User: The target is deoxyuridine 5'-triphosphate nucleotidohydrolase from Halomicroarcula: MFKSGQFVAERLDDLTGAQIQPNGVDLRLGAVYEQVEPGRIGREGKTVGDRREVEPEDGVYALDVGGYIVEYGDRVVIPEGHVGFLYPRSSLLRNSCMLDTAVWDAGYEGRGEGLLEVHHPIELEAGARIAQLVLAEAAHEGTYEGSYQGENLE

The starting design is a 94-residue minibinder: GDPGDAMFRVPMPPAQRRRWLRHFRRRRQHIPEVMAAARGRIADNARRRRSGEASSDAELAEADASDATNRAWLRYLRREQRKTRRRLRLVEAQ

In silico complex, binder last:
Amino acid sequence: MFKSGQFVAERLDDLTGAQIQPNGVDLRLGAVYEQVEPGRIGREGKTVGDRREVEPEDGVYALDVGGYIVEYGDRVVIPEGHVGFLYPRSSLLRNSCMLDTAVWDAGYEGRGEGLLEVHHPIELEAGARIAQLVLAEAAHEGTYEGSYQGENLE
Amino acid sequence: GDPGDAMFRVPMPPAQRRRWLRHFRRRRQHIPEVMAAARGRIADNARRRRSGEASSDAELAEADASDATNRAWLRYLRREQRKTRRRLRLVEAQ
């Protein structure tokens, strides 16, 4: 069962009214990064390539075609008994951008990250609503114990 | 040409033009730095092979995989560099 936007909003702090939507909560853009080093995914280990923060000009990111890692400006908490999914706002899709994310496990807390695919140049204002977090009730065996717990909270 | 170039052939308001100029000028400066780092990693692996610091089958395979990855990264970066130079010229010509 997918939860209402009000249900999702009650698990988050410091939201504006515009962020609360009927079926989820819109998350704001916090930061943008580019990869500057390749990563590697092996059978038994992984490395994530190093990255460089893209600095905005007058609060605006001018992004050319490419892949970017975005950090959301909102702390997300995935409650027990639920799984989180993040979908792009339609305005990104209508501007030839896609926003991809992994499954967000129960117990995760952090300002999460996602992949922004830019297929046509775009300008994004810092703090703009770019994605929507939705929560669904789901069975799980244990809670998030991954390496990104608590990420980007400082 | 590249379909994404069309936006940059059309004159922009001064503030928008300034933002894109800074973006492309930063990329022109940064891409060579990232390329130099990738070339450095390839050179370091060559040194490790010569010194015997990488000598076991596993160590040599790891260095080979790293080199293949960095060479693919360099090909990507060269394309990005050409695109950046082209778009910078377009915005500057406005």

Where does it sit?

Advisor: It lies across an acid-rich patch of target strands and loops, spanning Glu34 to Pro38, much of Arg52 to Tyr68, and His119 to Glu123. The binder's second helix supplies most contacts, flanked by the first and third. All structures and outcomes here are computed rather than measured, so real binding may differ.

User: Should the binder mutation Gly4Met be considered a downgrade from the starting design?

Advisor: No, it is predicted to be a lateral move. In the first helix, glycine only grazes the target's His120 and Pro121. Methionine rests against both and Val65, without evident benefit, so the starting design remains the running best.

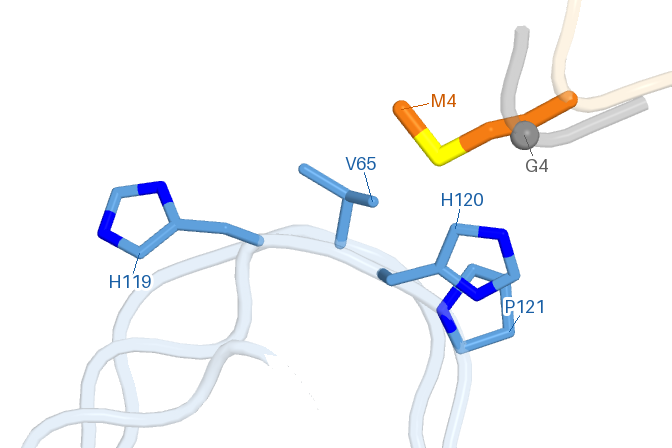
Gly4Met (old side chain gray, new orange) beside target Val65, His119, His120 and Pro121 (blue). Only one of the repeated predictions is pictured each time, with dashes for its possible hydrogen bonds; a bond that most other predictions lack is treated as absent in the text.

User: Is Arg27Met favourable or unfavourable for binding?

Advisor: Unfavourable, by prediction. This second-helix arginine forms a salt bridge with target Glu34. Methionine is long but uncharged, and the variant cannot be placed reliably, suggesting that the charge pairing matters.

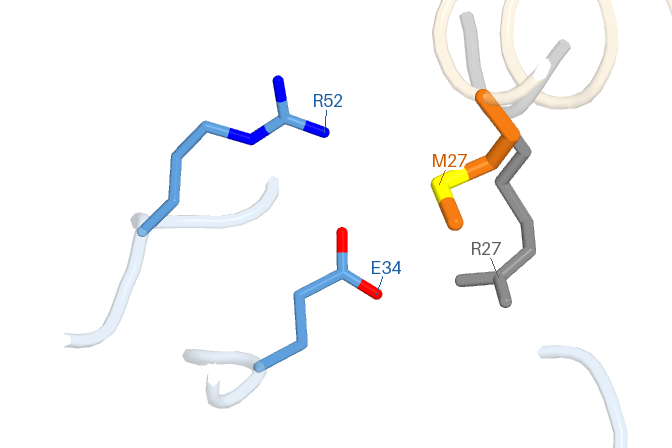
Arg27Met with target Glu34 and Arg52.

User: Does Trp20Ala retain, exceed or fall short of the running best's binding?

Advisor: It is expected to fall short. From the second helix, tryptophan covers the target's Ala62, Leu63, Asp64, Pro121 and Glu123, and hydrogen-bonds to Glu123. With alanine the binding position becomes uncertain, probably because a methyl group cannot replace that broad ring.

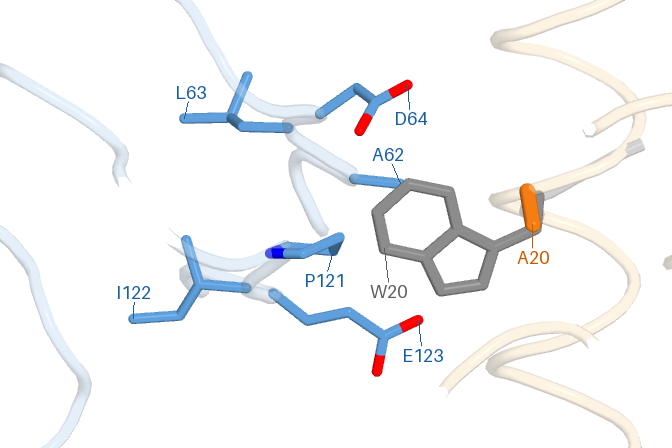
Trp20Ala, overlaid on the earlier design's pose, with target Ala62, Leu63, Asp64, Pro121, Ile122 and Glu123.

User: Is Glu33Tyr worth pursuing?

Advisor: No, it is modelled to bind worse. The second-helix glutamate pairs with target Arg52, a positive charge amid the acids. Tyrosine gives no dependable arrangement, perhaps because it is bulkier and neutral.

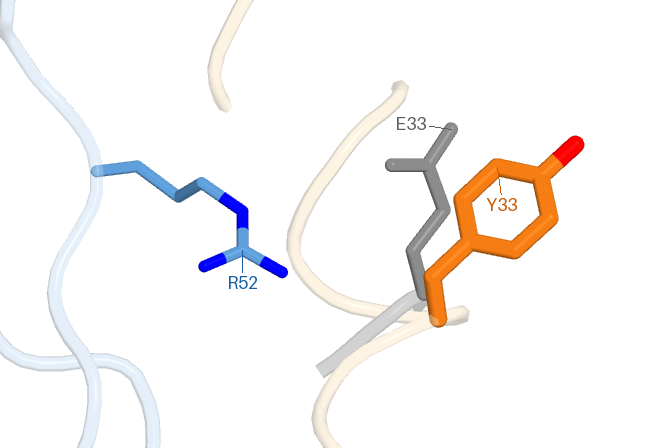
Glu33Tyr with target Arg52.

User: Would Arg41Tyr be a downgrade?

Advisor: Yes, a predicted downgrade. Further along the second helix, arginine lies against target Glu37 and forms a salt bridge with it. Tyrosine cannot supply that charge, which may be why the complex becomes poorly defined.

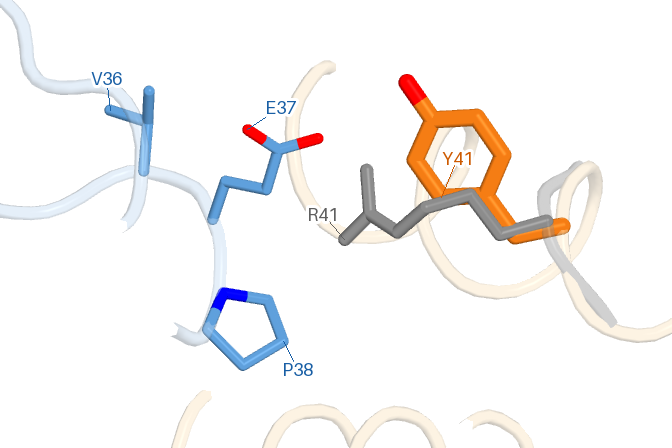
Arg41Tyr, overlaid on the earlier design's pose, with target Val36, Glu37 and Pro38.

User: Does Val34Ser help or hurt binding?

Advisor: It is predicted to hurt. This second-helix valine makes a hydrophobic contact with target Val36. Serine leaves the placement in doubt, possibly because a polar hydroxyl suits that nonpolar neighbour poorly.

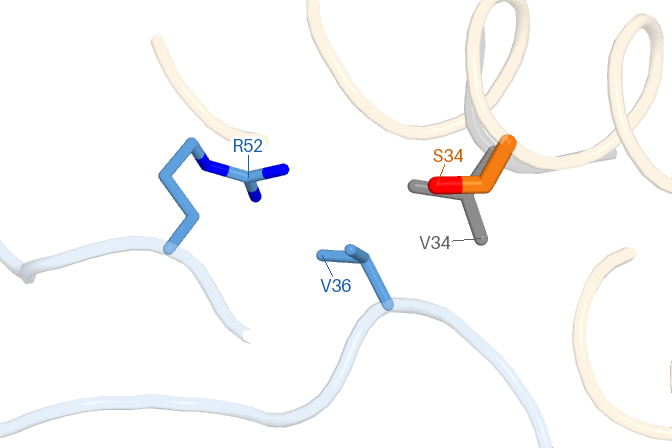
Val34Ser with target Val36 and Arg52.

User: How does Gln16Met compare with the running best?

Advisor: It retains about the same computed binding. Glutamine, early in the second helix, just brushes target Glu123. Methionine makes fuller contact, but binder Trp73 loses touch with target Gln35, so the changes may cancel.

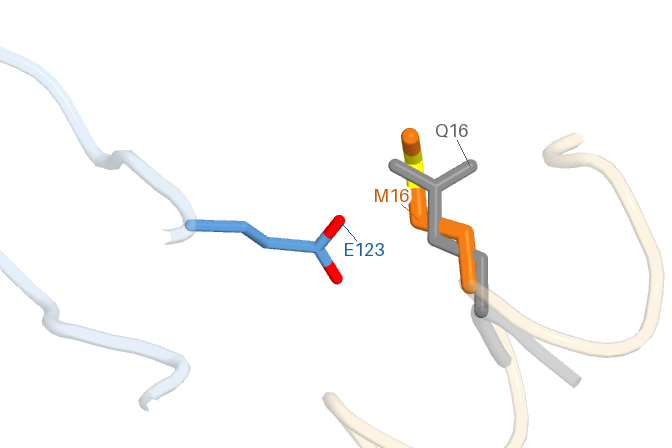
Gln16Met with target Glu123.

User: Is Trp73Gly worth taking forward?

Advisor: No, its predicted binding is worse. This third-helix tryptophan spreads over the target's Gln35, Val36 and Pro38. Glycine removes that surface and may loosen the helix, and no convincing complex emerges. The starting design is still the running best.

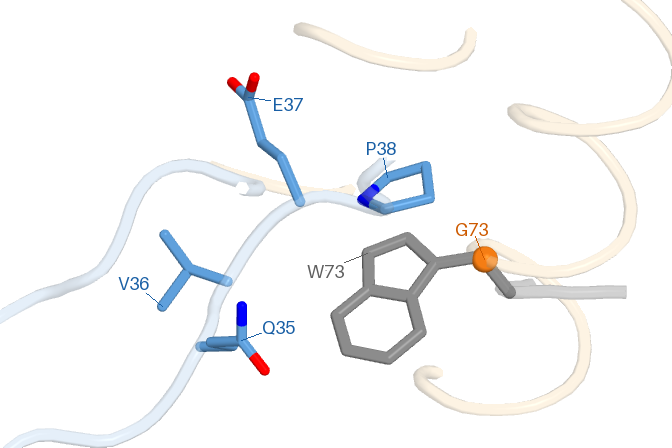
Trp73Gly with target Gln35, Val36, Glu37 and Pro38.

User: Should Arg22Ala count as a downgrade?

Advisor: No, it is a predicted upgrade and becomes the running best. In the second helix, arginine both touches target Glu57 and forms a salt bridge with it, while alanine keeps only the touch. Losing a bridge does not explain a gain, but a small, helix-friendly residue may leave its neighbours more room.

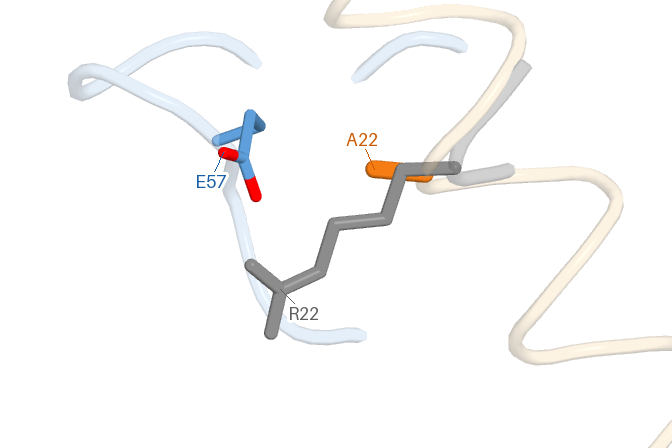
Arg22Ala with target Glu57.

User: Is Arg19Gly favourable or unfavourable?

Advisor: Strongly unfavourable, in the prediction. This second-helix arginine lies along the target's Glu57 and Val60 and pairs with Glu123. With glycine there is no trustworthy placement, plausibly because packing, charge and helix stability all suffer together.

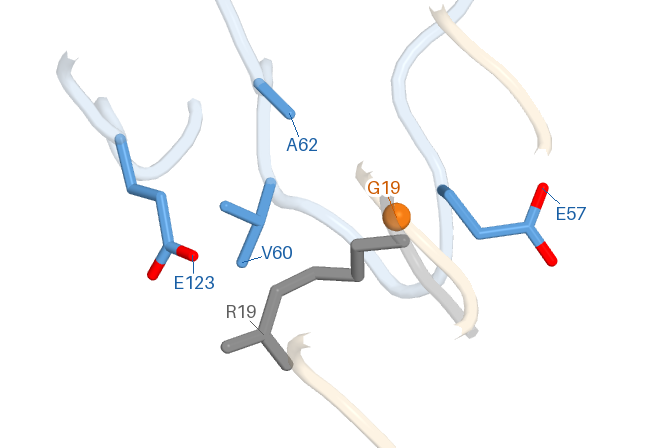
Arg19Gly with target Glu57, Val60, Ala62 and Glu123.

User: Does Ala22Tyr match, beat or trail the running best?

Advisor: It trails in predicted binding. Tyrosine touches target Glu57 as alanine does, but binder Arg26 loses its salt bridge with Glu57 and its hydrogen bond to the target's Glu55 backbone. The ring probably crowds that arginine, so alanine stays.

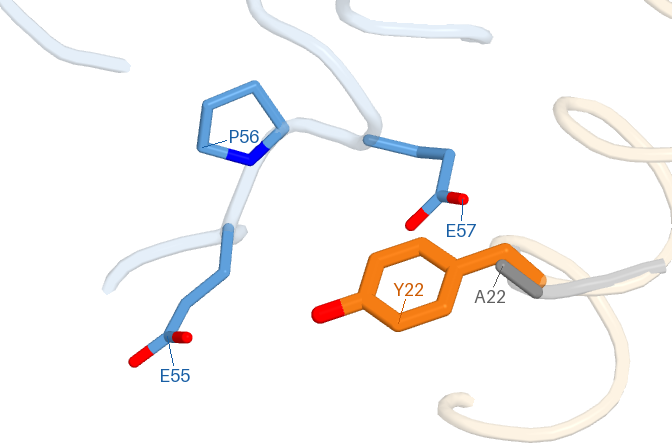
Ala22Tyr with target Glu55, Pro56 and Glu57.

User: Is Arg87His worth pursuing?

Advisor: Yes, it is predicted to bind far better and becomes the running best. In the third helix, a salt bridge with target Asp64 gives way to a hydrogen bond. Binder Pro3 gains contact with the target's Val65 and His120, though binder Asp2 comes near the like-charged Asp64. The shorter histidine may let the first helix settle closer.

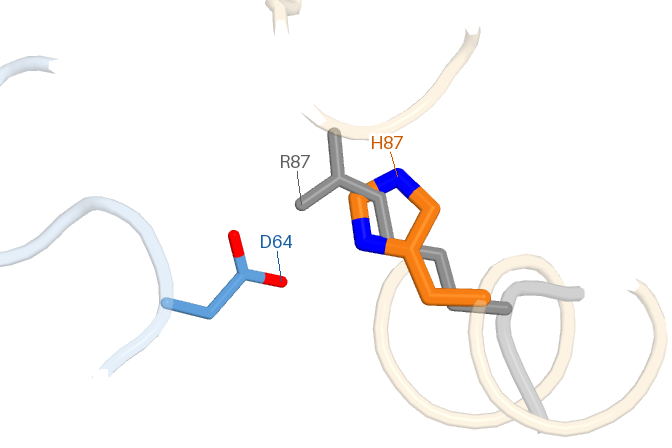
Arg87His with target Asp64.

User: Is Val34Ala a step down?

Advisor: No, modelled binding is essentially level, and valine stays. Alanine scarcely reaches target Val36, which valine touches fully. Since serine fares worse, albeit in an earlier design, nonpolar character seems to matter more here than size.

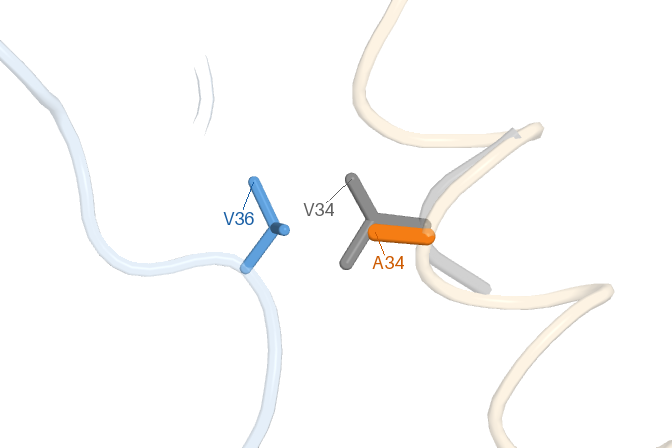
Val34Ala with target Val36.

User: Is Asn70Met good or bad for binding?

Advisor: Bad, as predicted. This third-helix asparagine has no steady contact with the target. Methionine reaches target Pro38, and binder Gln16 gains contact with target Glu123, so the contacts do not account for the decline.

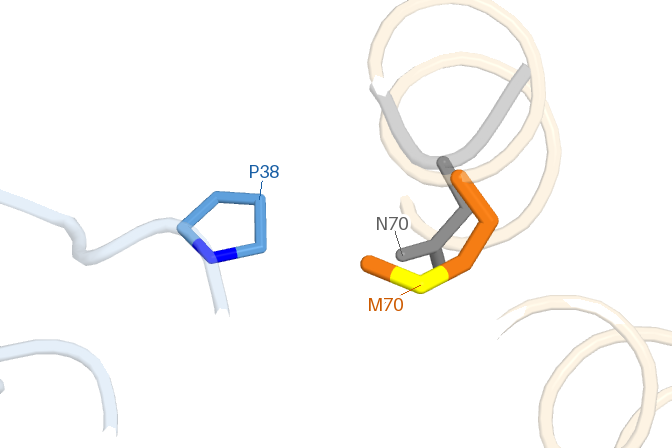
Asn70Met with target Pro38.

User: Does Phe8His retain, exceed or fall short of the running best?

Advisor: It falls short in computed binding. The first-helix phenylalanine rests on the target's Asp64 and Pro121, whereas histidine only hydrogen-bonds to Asp64. Binder Pro3 also leaves Pro121, while binder Met7 and Gln16 gain contact with target His120 and Glu123, respectively. Hydrophobic cover over Pro121 appears more valuable than those additions.

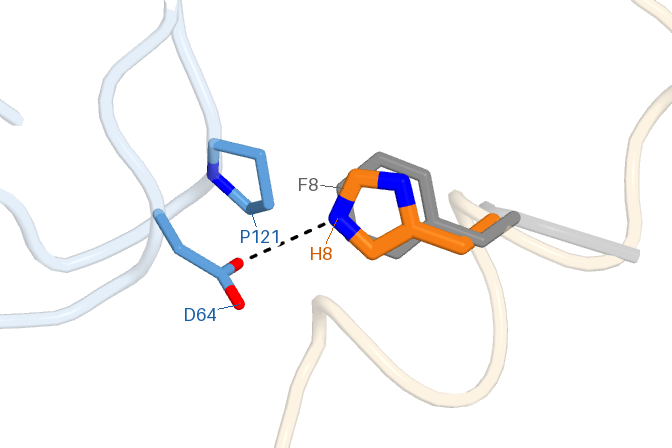
Phe8His with target Asp64 and Pro121.

User: Is His23Arg worth taking forward?

Advisor: Yes, it is expected to bind better and becomes the running best. The second-helix histidine touches target Ala62 and hydrogen-bonds to its backbone. Arginine keeps both interactions, and adds contact with target Val54 and a salt bridge with target Glu34. Its reach and charge probably explain the gain.

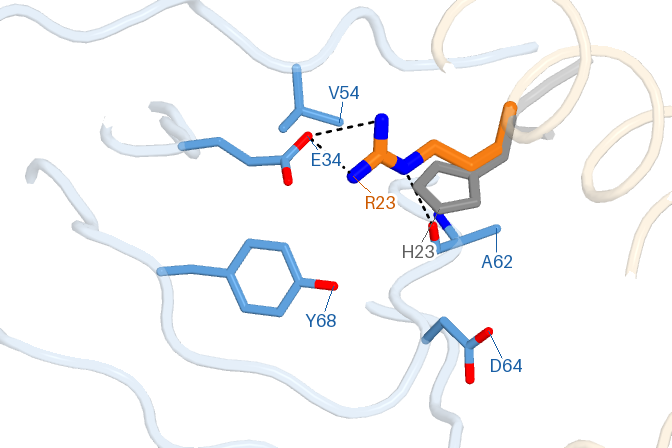
His23Arg with target Glu34, Val54, Ala62, Asp64 and Tyr68.

User: Which design is best overall?

Advisor: The one carrying Arg22Ala, His23Arg and Arg87His, which has a confidently modelled interface and is predicted to bind far better than the start: GDPGDAMFRVPMPPAQRRRWLARFRRRRQHIPEVMAAARGRIADNARRRRSGEASSDAELAEADASDATNRAWLRYLRREQRKTRRHLRLVEAQ

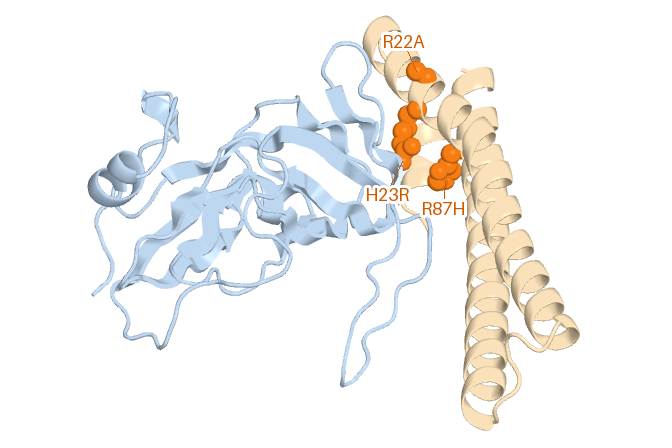
The final complex, with the target pale blue, the binder pale orange and the changed side chains as orange spheres.

User: What does this target want from a binder?

Advisor: The predictions favour charges matched to particular partners: binder arginines at 19 for target Glu123, at 23 and 27 for Glu34, and at 41 for Glu37, plus glutamate at 33 for Arg52. They also favour broad aromatic side chains, with binder Phe8 and Trp20 around target Pro121 and binder Trp73 over target Gln35 to Pro38.

An acidic neighbour does not always call for arginine, however. Binder position 87 does much better with histidine facing target Asp64, and position 22 does best with alanine, apparently leaving room for binder Arg26. Position 34 accepts valine or alanine.

The predictions argue against stripping the tryptophans or Arg19, neutralising the charges at 27, 33 or 41, putting bulk at 22, and placing polar residues at 8 or 34. Extra contact alone is not enough either, since methionine brings no predicted gain at 4 or 16 and a loss at 70.